# Shaping a minibinder against a GIY-YIG nuclease family protein

The target was a GIY-YIG nuclease family protein from the Bacteroidota/Chlorobiota group, possibly a single domain of the full protein.

Target sequence: MQKYFVYILQSDRGRHYIGQTSDLERRITEHNTPHNGFTGTTEKWEIQDYIEMPNRHEAMVLEHHLKKLKNWRKALKYLKELKMKK

Starting binder, 77 residues: NEGEISEAEFRGLMRDVERYAAQGDYRRAMRTLRRLFRLVERQSQVSRLARMIGRLAARDPEFSRAADELFRELDNQ

Predicted complex (target, then binder):
């Protein structure tokens, strides 16, 4: 059974990233792998929060909505509230 | 009026998507979805929109393909 996640990462430099994936562990590893050469910097990313979604399309809708907020604090609040209503 | 979409307007647009998809009019279905994505902000409406898209995509491969294209376009903006 395929799992789908929408997630928010925070870096050790205070940056945030919103994404969707079917494999959280692999995805966080990819974010922490210096593939494109962050010249002069190495950033470490940690999962700040995530939610499992029932299917790919629902995950894509949520991911899009969170990105549309253009505000990571609002996105975190939204995700937290969504999880509390389960 | 650029505010929050009313519940009545939300339901109307949701019905339009389902109707267009049932007719095979994916161009109009996707145009209506794009409008919904622009207007919807309430968590309950976002959740309902997500569930409708998931339901339609699960039973209609053409809808699924059109939705994938729409998300690709939205992600590139």
């Amino acid at each position: 059974m395929q799992k789908y996640f929408v997630y928010i990462l925070q870096s050790d430099r205070g940056r945030h990233y919103i994404g969707q994936t079917s494999d959280l562990e692999r995805r966080i590893t990819e974010h922490n792998t210096p593939h494109n050469g962050f010249t002069g910097t190495t950033e470490k990313w940690e999962i700040q929060d995530y939610i499992e979604m029932p299917n790919r399309h629902e995950a894509m809708v949520l991911e899009h909505h969170l990105k549309k907020l253009k505000n990571w604090r609002k996105a975190l609040k939204y995700l937290k509230e969504l999880k509390m209503k389960k | 009026n650029e505010g929050e979409i009313s519940e009545a307007e939300f339901r109307g647009l949701m019905r339009d998507v389902e109707r267009y998809a049932a007719q095979g009019d994916y161009r109009r279905a996707m145009r209506t979805l794009r409008r919904l994505f622009r207007l919807v902000e309430r968590q309950s409406q976002v959740s309902r929109l997500a569930r409708m898209i998931g339901r339609l995509a699960a039973r209609d491969p053409e809808f699924s393909r059109a939705a994938d294209e729409l998300f690709r376009e939205l992600d590139n903006q």

The site was a largely helical surface running from R56 and H57, across M60, V61, H64, H65 and K68, to Y78, E81, L82 and K85. The binder faced it with helices 2, 3 and 4 and a loop.

All structures and binding outcomes were computational estimates, and none was measured. Each variant was made from, and compared with, the best design so far, called the reference.

## 1. D68T

Variant D68T showed a large loss of predicted affinity. In binder helix 4, D68 had formed a salt bridge with target R56 and a hydrogen bond to H57. Threonine made neither and lay against target M60 instead, suggesting that nonpolar contact was a poor substitute for the carboxylate.

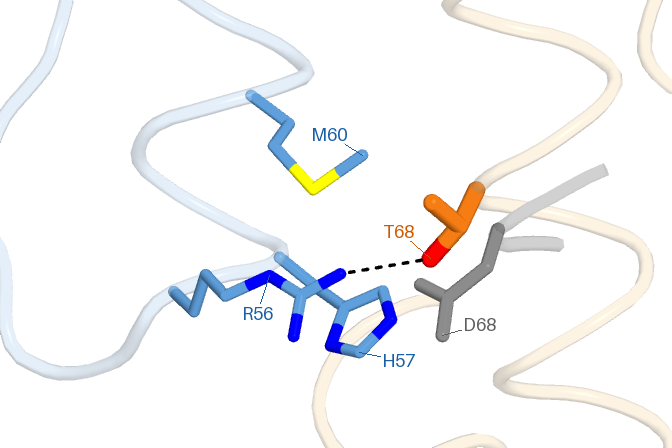
D68T is shown with the old side chain in gray, the new one in orange, and target R56, H57 and M60 in blue. Each close-up shows one of several predicted models, with close polar atoms joined by dashes; a bond that most other predictions lack is treated as absent in the text.

## 2. A67Q and L74A

In the A67Q/L74A variant, predicted recognition of the target was far poorer than in the reference. Within helix 4, Q67 reached target H57, while A74 gave up most of leucine's contact with target H64. Binder D68 also lost its hydrogen bond to H57. Either mutation could have been responsible.

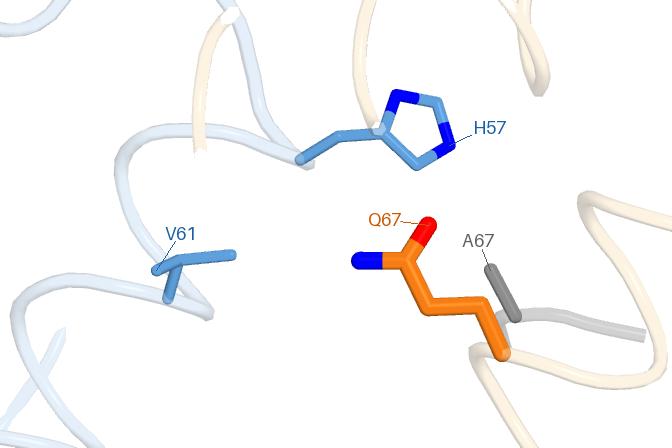
A67Q is shown with target H57 and V61.

## 3. G54Q

The complex bearing G54Q was predicted to be about as tight as the reference, and the mutation was not kept. Glycine in helix 3 had only grazed target N55 and H57, whereas glutamine rested against both and hydrogen-bonded to H57. Binder S64 and D68 lost their own bonds to that histidine, perhaps cancelling any benefit.

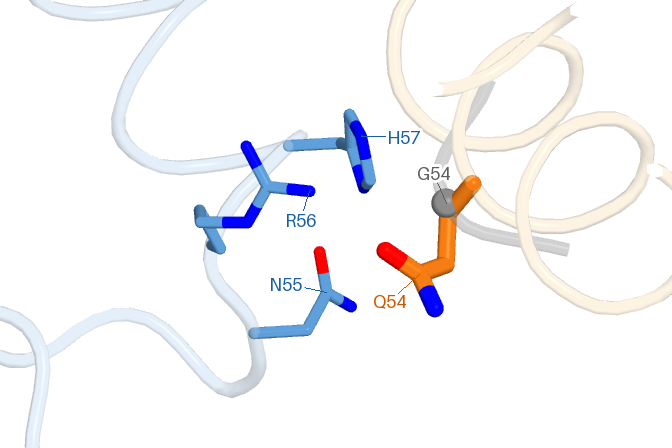
G54Q is shown with target N55, R56 and H57.

## 4. V46S

V46S lowered predicted affinity. Valine in helix 3 had lain against target H65 and Y78, and serine retained only H65. A small polar side chain probably suited this space less well, despite a new backbone hydrogen bond between binder R38 and target K68.

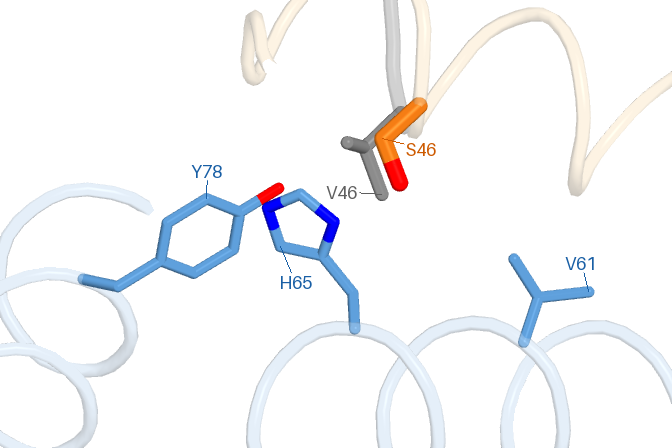
V46S is shown with target V61, H65 and Y78.

## 5. Q43M, S44E and S64E

With Q43M, S44E and S64E, modelled recognition improved, and this variant became the reference. In helix 3, M43 gave up glutamine's hydrogen bond to the backbone of target Y78 but added E81 to its contacts with Y78, L82 and K85. Position 44 had no lasting contact before or after.

In helix 4, E64 exchanged serine's hydrogen bond to target H57 for packing against it and a salt bridge with R56. Both the flexible nonpolar methionine and the added charge pair plausibly helped, but their effects could not be separated.

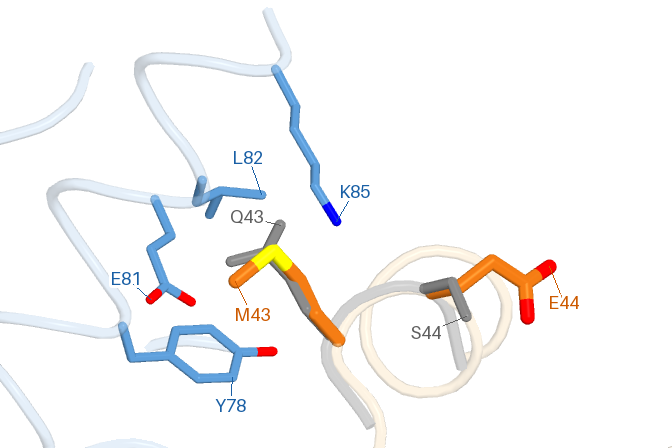
Q43M and S44E are shown with target Y78, E81, L82 and K85.

## 6. V46Q and A57L

The complex bearing V46Q and A57L was predicted to be far looser than the reference. These helix 3 positions had contacted target H65 and H57, respectively. Larger side chains may have crowded the interface, but no reliable bound arrangement emerged to test that explanation.

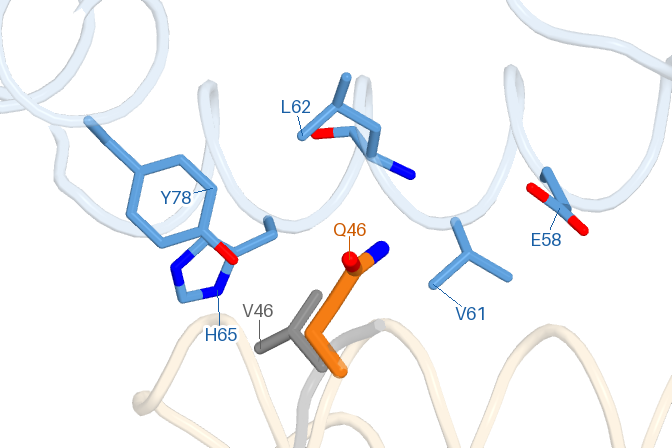
V46Q is shown with target E58, V61, L62, H65 and Y78.

## 7. F37V, M43E and S47I

Combining F37V, M43E and S47I reduced predicted affinity. In helix 2, V37 kept the backbone hydrogen bond to target K68 but lost phenylalanine's contacts with V61 and H64. Binder E43 formed a salt bridge with target K85 but sat near the negative E81, while binder I47 gained packing against L82. Lost packing at 37 and repulsion at 43 may have outweighed the gains.

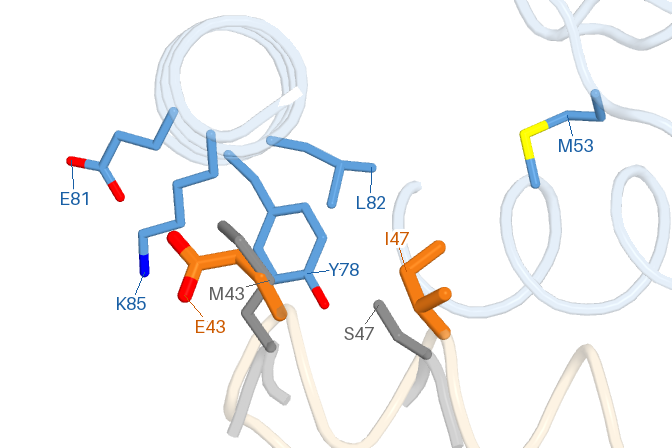
M43E and S47I are shown with target M53, Y78, E81, L82 and K85.

## 8. R38E

In the R38E variant, predicted recognition roughly equalled that of the reference, which was retained. Both side chains at this helix 2 position only brushed target K68, probably explaining why charge reversal mattered so little.

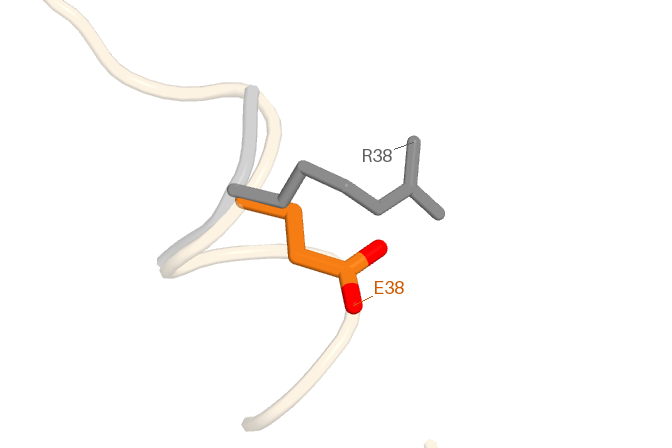
R38E is shown with no target residue near enough to draw.

## 9. M43R and L74Q

With M43R and L74Q, the modelled complex was far looser. Binder R43 paired with target E81 but approached the positive K85, mirroring the conflict seen with glutamate. Binder Q74 still met target H64, although with a polar amide replacing leucine's hydrocarbon. Either change could have contributed.

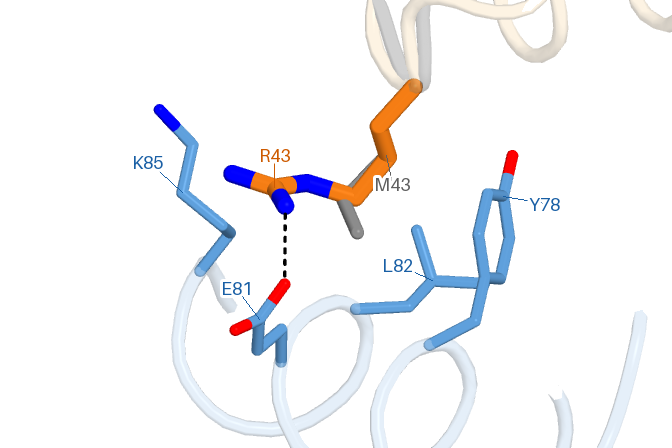
M43R is shown with target Y78, E81, L82 and K85.

## 10. G54A and A67V

G54A with A67V raised predicted affinity, and both were carried forward. Binder A54 added a light touch on target E58 to those on N55 and H57, and V67 came just within reach of H57. Elsewhere, binder F71 gained contact with target H64, while binder D75 lost its salt bridge to K67. These shifts did not clearly explain the gain, though alanine may have steadied helix 3, since it favors helices more than glycine does.

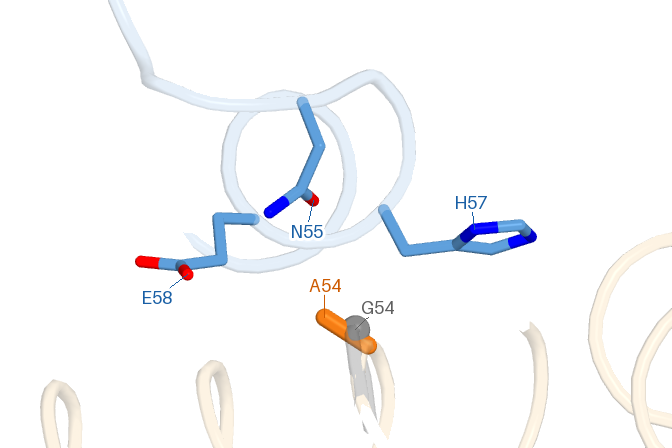
G54A is shown with target N55, H57 and E58.

## 11. R38L, M43L and A54G

In the R38L/M43L/A54G variant, computed recognition was poorer than in the new reference. Binder L38 stayed marginal to target K68, and L43 met the same residues as methionine. Restoring glycine removed the touch on target E58, and binder I53 lost contact with H57. This was compatible with a role for A54 but did not isolate one.

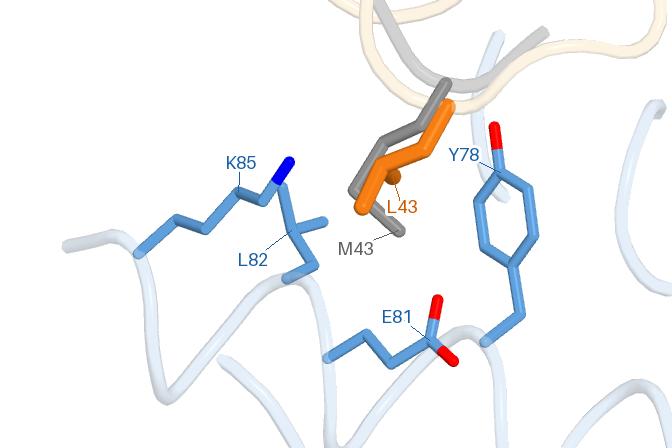
M43L is shown with target Y78, E81, L82 and K85.

## 12. R38L and E64D

The complex bearing R38L and E64D was predicted to differ little from the reference, and neither mutation was kept. Position 38 remained peripheral. Binder D64 preserved the salt bridge with target R56 and hydrogen-bonded to H57, while binder D68 lost its bond to that histidine. Either acid apparently served at 64.

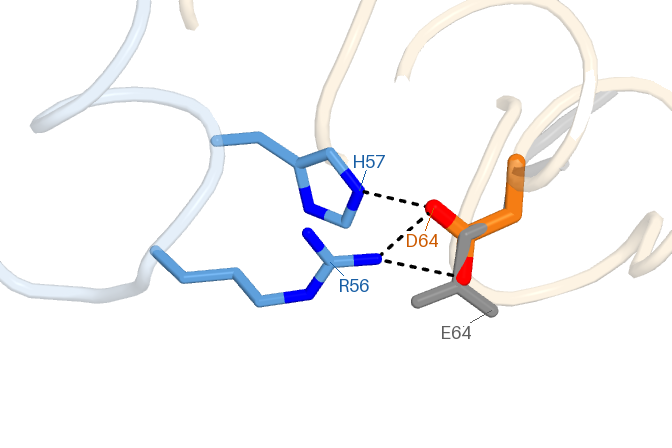
E64D is shown with target R56 and H57.

## 13. V46A

V46A caused a large drop in predicted affinity. Alanine still contacted target H65, but binder F71 lost its contact with target H64. Together with the serine result, this suggested that valine's branched, nonpolar bulk helped seat the binder.

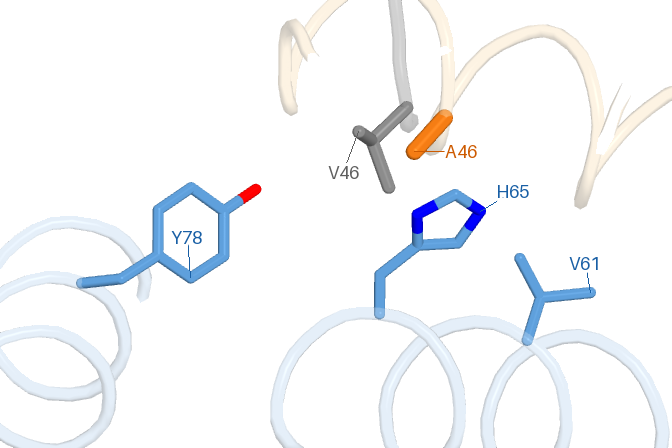
V46A is shown with target V61, H65 and Y78.

## 14. E41L and D68S

With E41L and D68S, expected recognition was far poorer. In the binder loop, L41 lost glutamate's slight contact with target K68. Binder S68 made a hydrogen bond to target R56 in place of aspartate's salt bridge and its bond to H57. Given the D68T result, the missing carboxylate was the likelier cause.

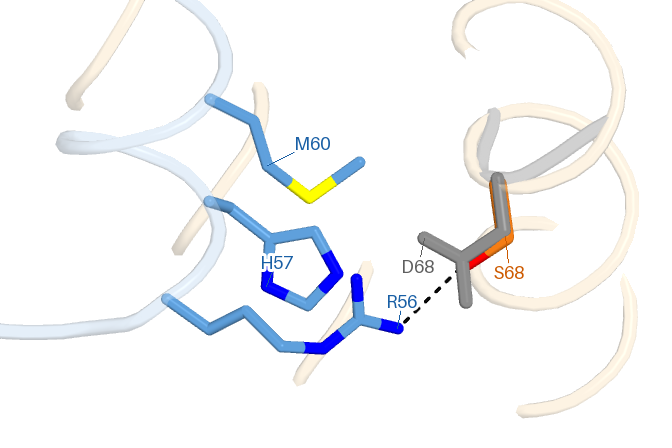
D68S is shown with target R56, H57 and M60.

## 15. F37L

The complex bearing F37L was predicted to be tighter, and this variant became the reference. Leucine lost contact with target V61 but kept the packing on H64 and the backbone hydrogen bond to K68. Binder R38 gained a backbone bond to K68 as well. Leucine may have let helix 2 settle more favorably while still reaching H64, which valine had not done.

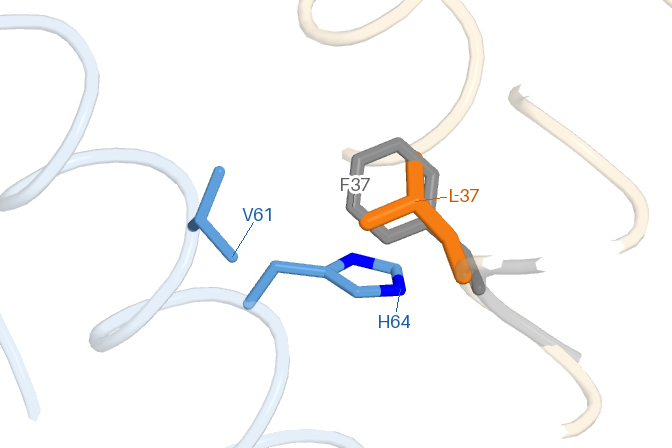
F37L is shown with target V61 and H64.

## 16. E41I and M43F

E41I with M43F brought a loss of predicted affinity. In the reference, binder E41 now formed a salt bridge with target K68, whereas isoleucine merely skimmed H65 and Y78. Binder F43 kept methionine's partners, and D68 lost its hydrogen bond to target H57. The lost polar interactions offered an explanation, although a poorer fit of the ring remained possible.

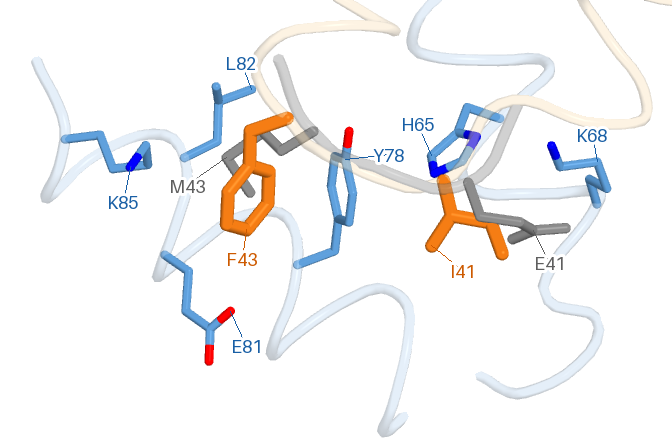
M43F and E41I are shown with target H65, K68, Y78, E81, L82 and K85.

## 17. V46A and A57Q

In the V46A/A57Q variant, predicted recognition fell far below the reference. Binder A46 left target H65 and only grazed V61. Binder Q57 added a hydrogen bond to target H57, but E64 lost its hold on both R56 and H57. Because V46A alone had been very costly, the effect of A57Q remained uncertain.

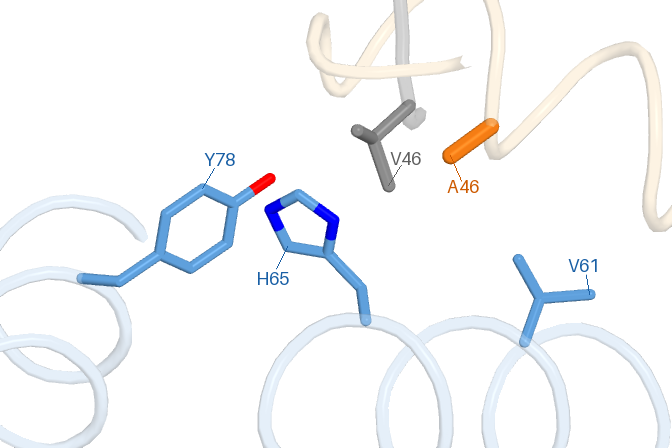
V46A is shown with target V61, H65 and Y78.

## 18. M43W, A50I and F71Y

With M43W, A50I and F71Y, the complex was expected to be far looser. Binder M43 had covered the patch around target Y78, A50 had faced E58 and V61, and F71 had lain across M60, V61 and H64. Every mutation added bulk, so crowding was plausible, but the binder could not be placed reliably enough to assign a cause.

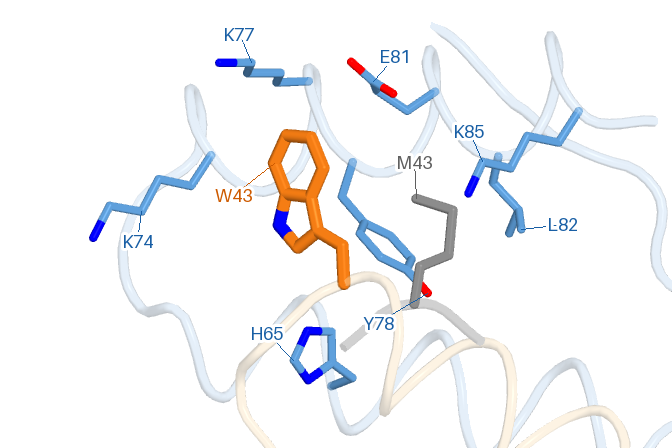
M43W is shown with target H65, K74, K77, Y78, E81, L82 and K85.

## The resulting design

The best design was variant 15, which carried F37L, Q43M, S44E, G54A, S64E and A67V. Its predicted binding was far better than that of the starting binder, and its interface was modelled with confidence.

Final sequence: NEGEISEAEFRGLMRDVERYAAQGDYRRAMRTLRRLLRLVERMEQVSRLARMIARLAARDPEFERAVDELFRELDNQ

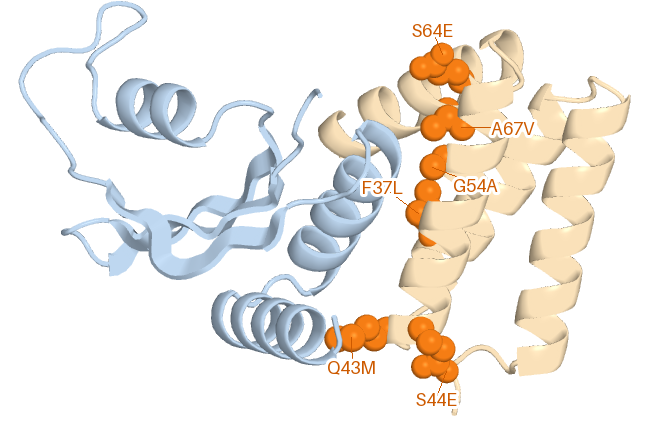
The final complex is shown with the target in pale blue, the binder in pale orange, and side chains that differ from the start as orange spheres.

## What the target wanted from a binder

Opposite target R56 and H57, the predictions favored acidic binder residues: aspartate at 68 and either glutamate or aspartate at 64. Across the middle of the site they favored nonpolar packing, most clearly from valine at 46 and leucine at 37. Binder A50, I53, A57, F71 and L74 completed that surface, though none was mutated alone, and A54 and V67 were favored as a pair at its edge.

Target K68 was held by backbone hydrogen bonds from binder positions 37, 38 and 40 and by a salt bridge from E41, while the side chain at 38 mattered little. Against target Y78, E81, L82 and K85, the best designs placed a flexible, uncharged methionine at 43.

The predictions argued most directly against removing the charge at 68 or shrinking V46. Combined mutations also cautioned against charged or aromatic residues at 43, nonpolar residues at 41, small or polar replacements for L74, and added bulk at 50, 57 or 71.